Client: The target is a plastocyanin/azurin family copper-binding protein from Roseobacteraceae.

Target sequence: MVRIHRFEFQPALVKVHVGDRIKWTNLDIAPHTATADAHGWDTQELSKGQSAEILVTEGMELGYFCAFHPHMKGTIEII

Starting antibody Fv: VH: EVQLVESGGGLVQPGGSLRLSCAASGFTDKTDRYSWVRQAPGKGLEWVASIIALINRRDYADSVKGRFTISADTSKNTAYLQMNSLRAEDTAVYYCARYDYRTMSMKLWGQGTLVTVSS VL: DIQMTQSPSSLSASVGDRVTITCRASQDIMYVLAWYQQKPGKAPKLLIYSASNLQSGVPSRFSGSGSGTDFTLTISSLQPEDFATYYCQQLVIMPHTFGQGTKVEIK

Predicted complex (target, then binder):
Amino acid sequence: MVRIHRFEFQPALVKVHVGDRIKWTNLDIAPHTATADAHGWDTQELSKGQSAEILVTEGMELGYFCAFHPHMKGTIEII
Amino acid sequence: EVQLVESGGGLVQPGGSLRLSCAASGFTDKTDRYSWVRQAPGKGLEWVASIIALINRRDYADSVKGRFTISADTSKNTAYLQMNSLRAEDTAVYYCARYDYRTMSMKLWGQGTLVTVSS
Amino acid sequence: DIQMTQSPSSLSASVGDRVTITCRASQDIMYVLAWYQQKPGKAPKLLIYSASNLQSGVPSRFSGSGSGTDFTLTISSLQPEDFATYYCQQLVIMPHTFGQGTKVEIK
């Protein structure tokens, strides 16, 4: 659902429901993560072509970044 | 103004150990990473190791893996390079540099510390 | 690992000359390439980041271009203080490899 490409999360804002799983797929040669701002959840390192999922829970941290490239920001919106 | 000052270099015999320090003064961004880059006499630059202190991510060149350990103390704005089992080919000036994630480059460099590994 | 190959390994030039140095990556590194200048006995100094962006305080006679695998550093009009060794570095993936260097000497 979220692609990591050219040092961006695409889309930067993802809209989901509690109980959904968000999937990040890294399309860059550079390594990336999706890491919650206070580290409450983390996809861990994704190499090119790798994917990981995070379960959407009520009360989960909604802002996240790439731990290798902290200027890369993303946001989860629970609807 | 941020400055980096390396220390701990010197003369050591093969098989010996040294610990290098890189002290940062002034404002630093906790999300930036420290790197060690070395330059053998008359040779080019070689990346040695990097640490992202916030997530404790450490990476090493194959030539030093298993012998060198990078670490950081963010409360002291200092990075370290523990060098064990030193070899003659480790002789170099060791620079500390800080990676700036915004520019994805090594923006800030220390003046270097000389390590000589010789009998 | 990504190998970075600089060309030429050395060159001689006169003040006022246009100087071009190239850097080739063994794999696509997008735009994640930096250029450094180093004078004898001194630490490297960042000139160009992200292939084409001029670092603050660096004279505008320096420019960088390229993306993917082929990159160029240009000095439009060489000055006496520009005689130095120049390095490229990829920072897309570790190890963050450097080119072998290009020494620019006075003719």
């Amino acid at each position: 659902m979220v692609r990591i490409h050219r040092f961006e999360f695409q889309p930067a804002l993802v809209k989901v429901h509690v109980g959904d799983r968000i999937k990040w797929t890294n399309l860059d040669i550079a390594p990336h993560t999706a890491t919650a701002d206070a580290h409450g959840w983390d996809t861990q390192e994704l190499s090119k072509g790798q994917s990981a999922e995070i379960l959407v829970t009520e009360g989960m941290e909604l802002g996240y970044f790439c731990a290798f490239h902290p200027h890369m920001k993303g946001t989860i919106e629970i609807i | 103004e941020v400055q980096l000052v390396e220390s701990g270099g010197g003369l050591v015999q093969p098989g010996g150990s040294l610990r290098l320090s890189c002290a940062a003064s002034g404002f630093t961004d906790k999300t930036d990473r420290y790197s060690w880059v070395r330059q053998a006499p008359g040779k080019g630059l070689e990346w040695v190791a990097s640490i992202i202190a916030l997530i404790n991510r450490r990476d090493y060149a194959d030539s030093v893996k298993g012998r060198f350990t990078i670490s950081a103390d963010t409360s002291k704005n200092t990075a370290y390079l523990q060098m064990n089992s030193l070899r003659a080919e480790d002789t170099a000036v060791y620079y500390c540099a800080r990676y700036d994630y915004r520019t994805m480059s090594m923006k800030l460099w220390g003046q270097g510390t000389l390590v000589t590994v010789s009998s | 690992d990504i190998q970075m190959t600089q060309s030429p390994s050395s060159l001689s030039a006169s003040v006022g000359d246009r100087v071009t140095i190239t850097c080739r990556a063994s794999q696509d590194i997008m735009y994640v390439l930096a250029w450094y200048q180093q004078k004898p006995g001194k630490a490297p100094k960042l000139l160009i980041y992200s292939a084409s962006n001029l670092q603050s305080g660096v004279p505008s006679r320096f420019s960088g271009s390229g993306s993917g695998t082929d990159f160029t550093l240009t000095i439009s009009s060489l000055q006496p203080e520009d005689f130095a060794t120049y390095y490229c570095q990829q920072l897309v993936i570790m190890p963050h490899t450097f080119g072998q260097g290009t020494k620019v000497e006075i003719k």

Consultant: None of these binders has been made or assayed; all structures and binding effects are predictions.

Client: Numbering each chain sequentially, with HC or LC marking binder residues, the first mutation is HC T31Y in CDR-H1. The threonine rests on target P70. What happens?

Consultant: The variant scores above the start and becomes the parent sequence. Tyrosine keeps P70, reaches F65 and hydrogen-bonds to H39, so its ring probably covers surface that threonine cannot.

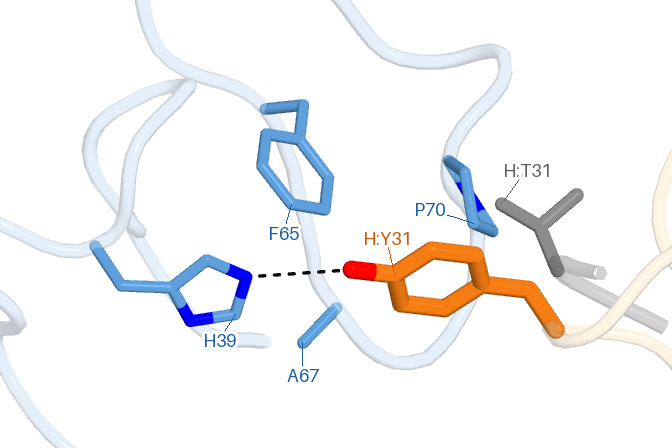
HC T31Y near target H39, F65, A67 and P70, with the old side chain gray, the new orange and the target blue. Each close-up shows one of several predicted models, with close polar atoms joined by dashes; the text counts only contacts that most of the models share.

Client: What about HC Y31F, R33Q and Y101L with LC Y31F? HC R33 grazes target F68, HC Y101 in CDR-H3 meets P70 and H71, and LC Y31 meets F7.

Consultant: It is a far poorer predicted binder. HC F31 and L101 keep only P70, and HC Q33 loses contact, though LC F31 adds target R6. The thinner HC contacts may be responsible.

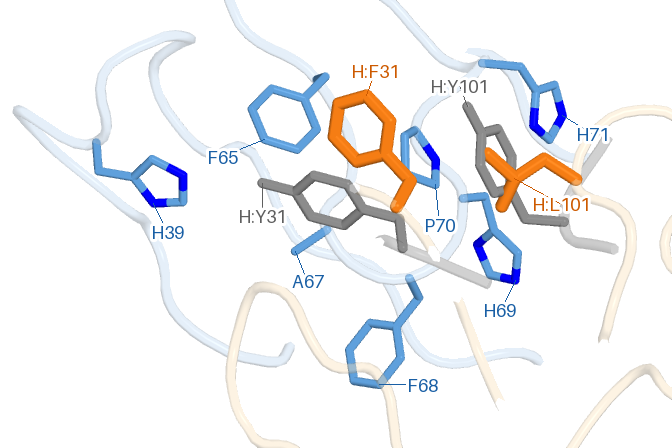
HC Y31F and Y101L near target H39, F65, P70 and H71.

Client: And HC K30R, Y101D and R102P with LC Y31F? HC K30 has no stable contact, and HC R102 skims target H71.

Consultant: This is expected to enhance affinity, and all four carry forward. HC D101 contacts target H69, P70 and H71, with hydrogen bonds to H71. HC R30 bonds to the D37 backbone, and LC F31 adds R6. Aspartate plausibly suits this histidine-bearing loop, but its contribution is not isolated.

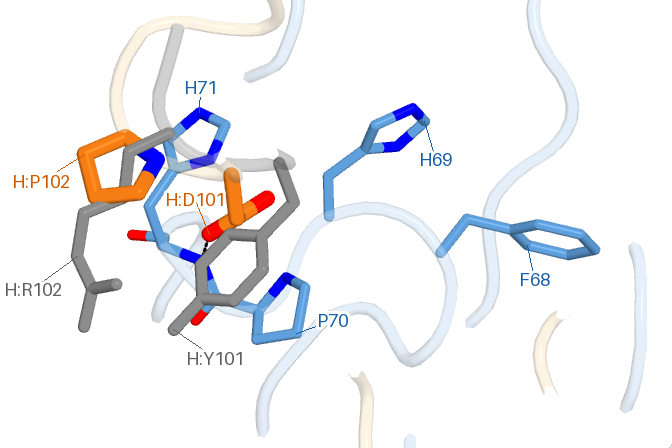
HC Y101D and R102P beside target H69, P70 and H71.

Client: Next are HC R33K, R57K and M104K with LC I93S. In order, the old residues bond to the target's F68 backbone, pair with E45, touch F7 and H71, and touch I29.

Consultant: The variant scores far below the parent sequence. HC K57 keeps the salt bridge, but HC K33 loses the hydrogen bond, HC K104 loses H71, and LC S93 hardly reaches I29. These losses may add up.

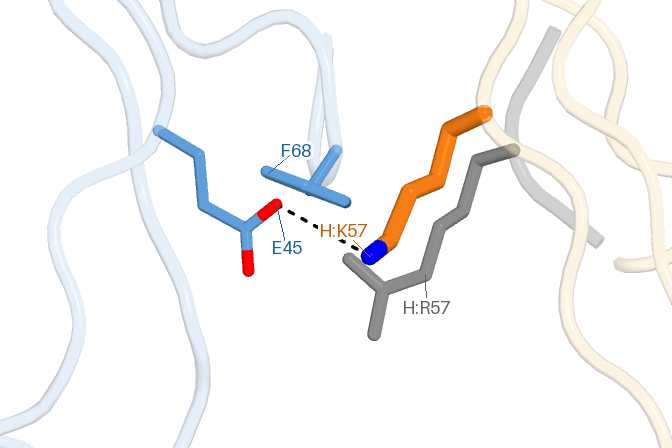
HC R57K beside target E45 and F68.

Client: How about HC D101G with LC D28A, M30V and V32T? The aspartate in HC holds target H71; the LC residues graze I29, meet R6 and F7, and meet F7, respectively.

Consultant: It is far inferior by the score. The mutated LC positions keep their contacts, while glycine retains only a backbone bond to H71, suggesting that the missing side chain matters.

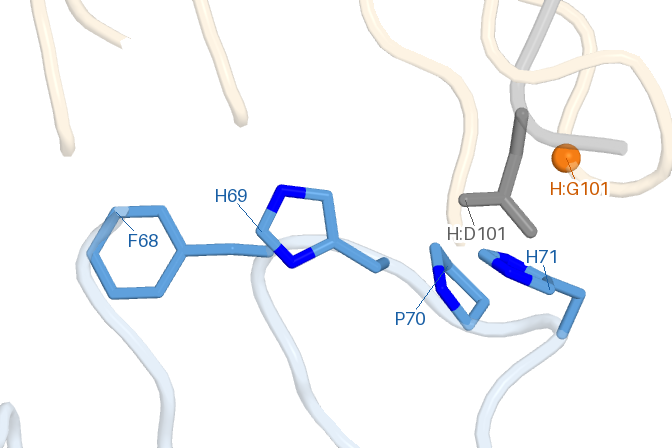
HC D101G beside target H69, P70 and H71.

Client: What of HC Y34L, where tyrosine has no lasting target contact?

Consultant: It scores about level, so the parent sequence stays. Leucine makes no lasting contact either, which may explain the tolerance.

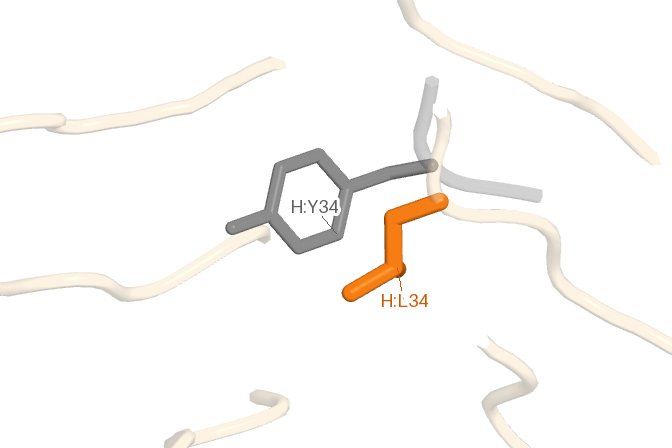
HC Y34L, with no target residue near enough to draw.

Client: Consider HC Y31F, R57Y, Y99T and P102T. The first two touch target F65 and P70, and E45 and F68; the others brush H69 and H71.

Consultant: This is expected to reduce affinity greatly. HC F31 preserves the packing, but HC Y57 keeps only F68. Losing the charge pair with E45 is a plausible cause.

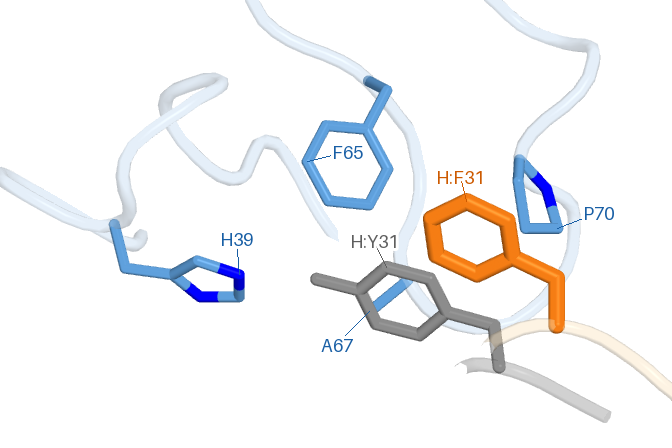
HC Y31F near target F65 and P70.

Client: And HC Y31F, L54V and R57S with LC I93L? HC L54, in CDR-H2, lies against target H39.

Consultant: That is a much poorer predicted binder. The E45 bridge disappears, HC V54 leaves H39, and LC L93 only grazes I29 and P31. The shorter CDR-H2 side chains probably lack reach.

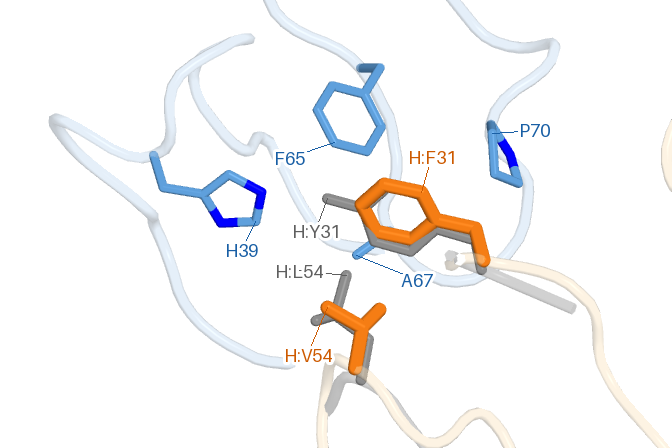
HC Y31F and L54V near target H39, F65 and P70.

Client: What about HC M104L with LC H96W? The methionine touches target F7 and H71; the histidine has no stable target partner.

Consultant: The pair is superior by the score and joins the parent sequence. Leucine keeps only F7, and tryptophan finds no stable partner, so the contacts do not explain the gain.

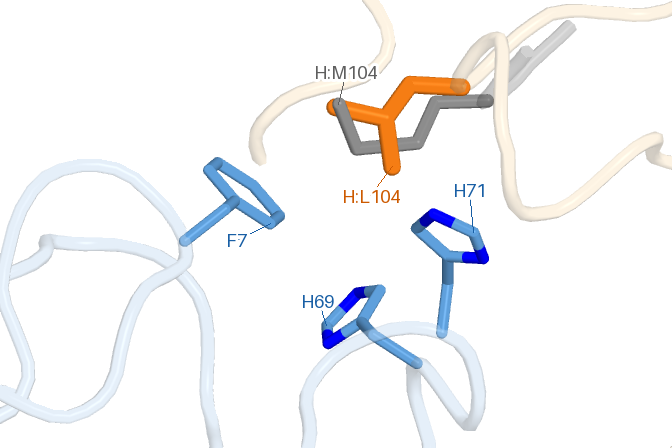
HC M104L near target F7, H69 and H71.

Client: Then HC R30N, Y31M and D101S with LC M30K? HC R30 now lacks steady contact, HC Y31 and D101 bond to target H39 and H71, and LC M30 covers R6 and F7.

Consultant: It scores far lower. HC S101 still bonds to H71, but HC M31 and LC K30 disengage. Losing the ring and placing lysine near target R6 may both hurt.

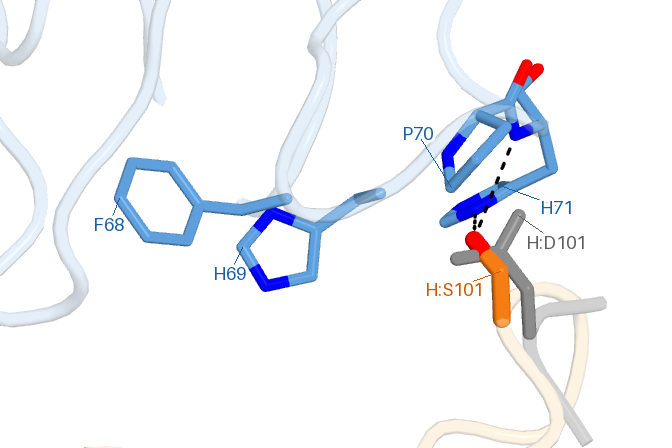
HC D101S beside target H69, P70 and H71.

Client: How do HC Y31W, Y99P and D101V with LC F31E fare? HC Y99 brushes target H69, and LC F31 leans on R6.

Consultant: They are expected to reduce affinity sharply. LC E31 gains a salt bridge to R6, but HC W31 disengages and HC V101 loses H71. Valine's side chain cannot hydrogen-bond, and proline may distort CDR-H3.

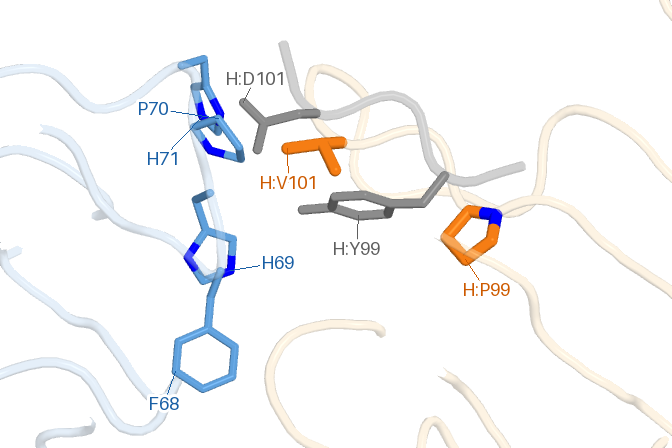
HC D101V and Y99P near target H69, P70 and H71.

Client: And HC Y31W alone? The tyrosine bonds to target H39 and covers F65, A67 and P70.

Consultant: Predicted affinity is essentially unchanged, and tyrosine stays. Tryptophan lies against all four without the hydrogen bond, suggesting that broad aromatic packing can suffice.

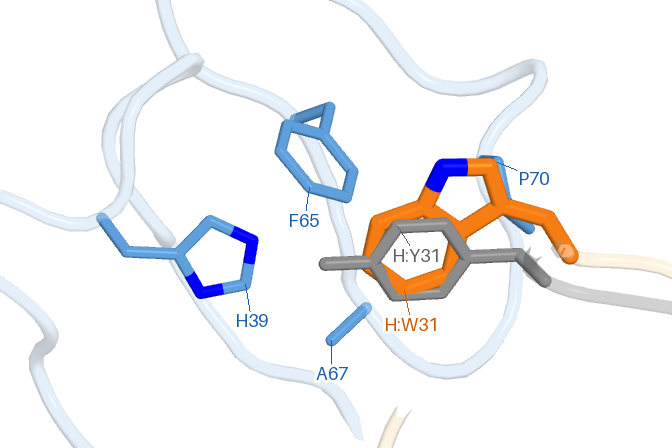
HC Y31W near target H39, F65, A67 and P70.

Client: What about HC L104G, replacing the leucine against target F7?

Consultant: It is far inferior by the score. Glycine loses F7, the binder shifts, and HC Y31 loses its H39 bond. Hydrophobic bulk here probably steadies the whole interface.

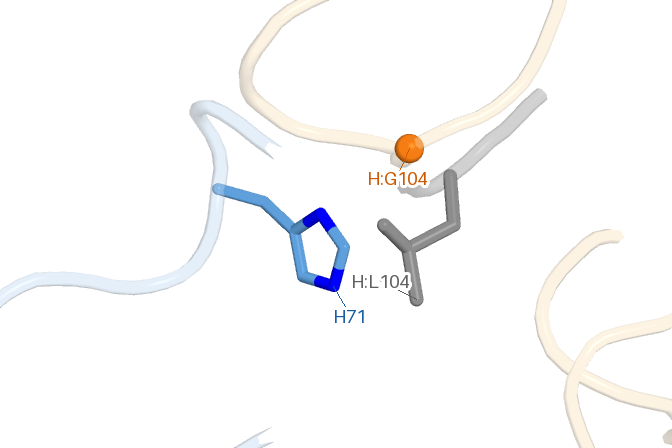
HC L104G near target H71, with the old binder overlaid on the new pose.

Client: And HC I55H with LC D28G? The isoleucine contacts target F68; the aspartate skims I29.

Consultant: The variant is a far poorer predicted binder. Histidine meets A67 instead of F68, while glycine still skims I29. Lost hydrophobic packing or a looser CDR-L1 could be responsible.

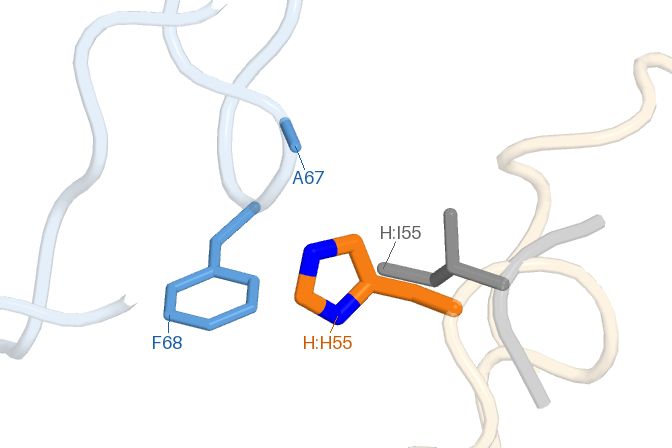
HC I55H beside target A67 and F68.

Client: What does HC D101Q do? The aspartate spans target H69, P70 and H71.

Consultant: It scores far below the parent sequence. Glutamine keeps only P70 and a bond from its own backbone to H71. The site appears to prefer aspartate's shorter length, its charge, or both.

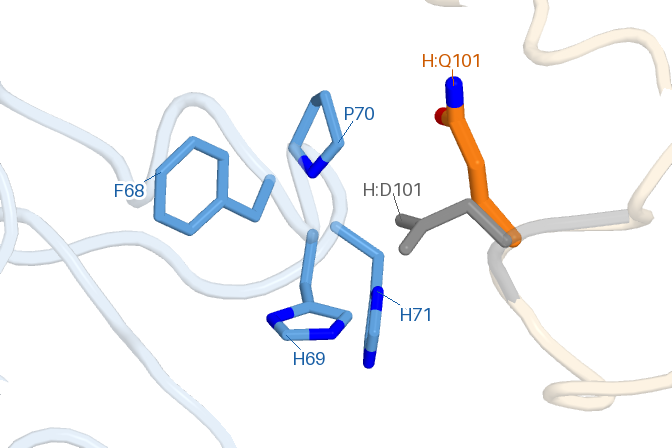
HC D101Q beside target H69, P70 and H71.

Client: How about HC R57W with LC V92W? The arginine engages target E45 and F68; the valine, in CDR-L3, touches F7 and I29.

Consultant: This is expected to reduce affinity greatly. The binder cannot be placed reliably, so its contacts are unknown. Lost charge and crowding are only possible explanations.

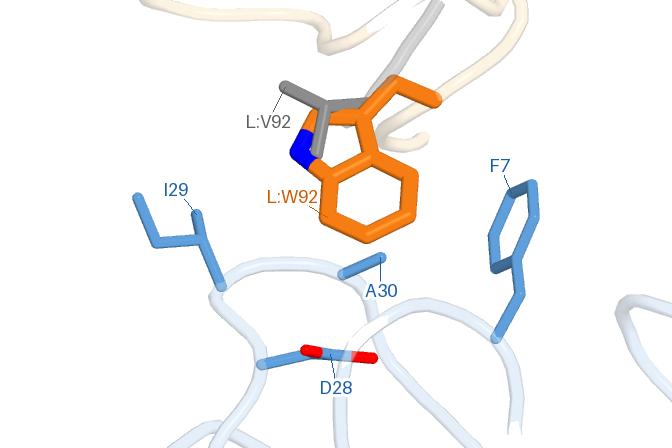
LC V92W near target F7, I29 and A30.

Client: And HC R33H with LC F31P, V32L and I93N? HC R33 grazes target F68; the LC residues meet R6, F7 and I29, respectively.

Consultant: It is much inferior by the score. LC L32 and N93 keep their partners, but LC P31 scarcely reaches R6, HC H33 disengages, and HC Y31 loses its H39 bond. Proline may reshape CDR-L1.

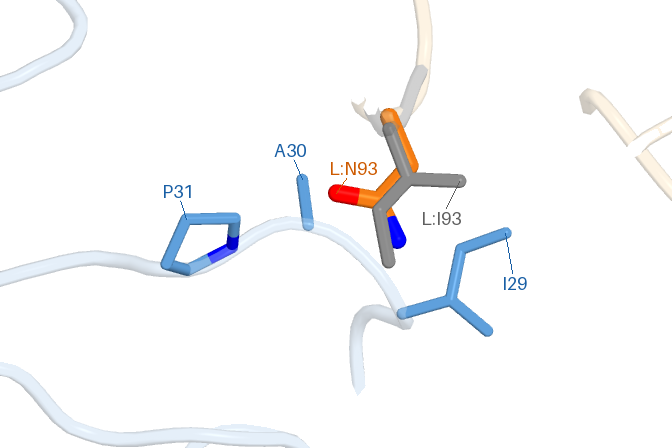
LC I93N beside target I29, A30 and P31.

Client: What of HC I55V with LC F31L, at residues touching target F68 and R6?

Consultant: The pair scores far lower. Valine merely brushes A67, and leucine has no stable contact. Both are probably too small, although they remain hydrophobic.

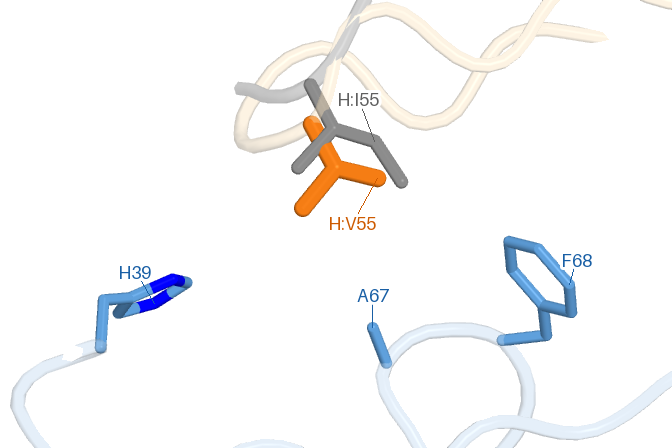
HC I55V near target H39, A67 and F68.

Client: Which design is best overall?

Consultant: The one carrying HC K30R, T31Y, Y101D, R102P and M104L with LC Y31F and H96W. It is a far better predicted binder than the start, with a confidently modelled interface.

Final sequence: VH: EVQLVESGGGLVQPGGSLRLSCAASGFTDRYDRYSWVRQAPGKGLEWVASIIALINRRDYADSVKGRFTISADTSKNTAYLQMNSLRAEDTAVYYCARYDDPTLSMKLWGQGTLVTVSS VL: DIQMTQSPSSLSASVGDRVTITCRASQDIMFVLAWYQQKPGKAPKLLIYSASNLQSGVPSRFSGSGSGTDFTLTISSLQPEDFATYYCQQLVIMPWTFGQGTKVEIK

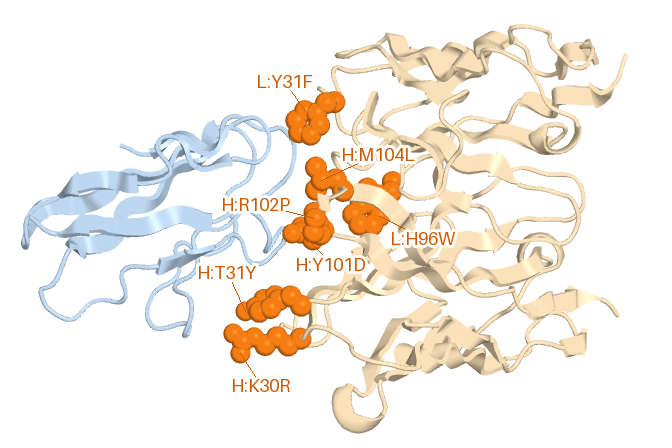
The final complex, with the target pale blue, the binder pale orange and side chains that differ from the start as orange spheres.

Client: What does this target want from a binder?

Consultant: Single mutations give the clearest guidance. The predictions favor a large aromatic, tyrosine or tryptophan, at HC 31 against target H39, F65, A67 and P70. They also favor aspartate at HC 101 against H69 through H71, and a hydrophobic side chain such as leucine at HC 104 against F7.

Less certainly, combined mutations support keeping HC R57 opposite target E45, and HC I55 on F68 alongside the untested HC I52. They also support the hydrophobic LC M30, F31, V32, V92 and I93 around target R6, F7 and I29. The predictions argue against glycine at the CDR-H3 contacts, glutamine at HC 101, giving up the E45 salt bridge, and shortening side chains until they no longer reach the target.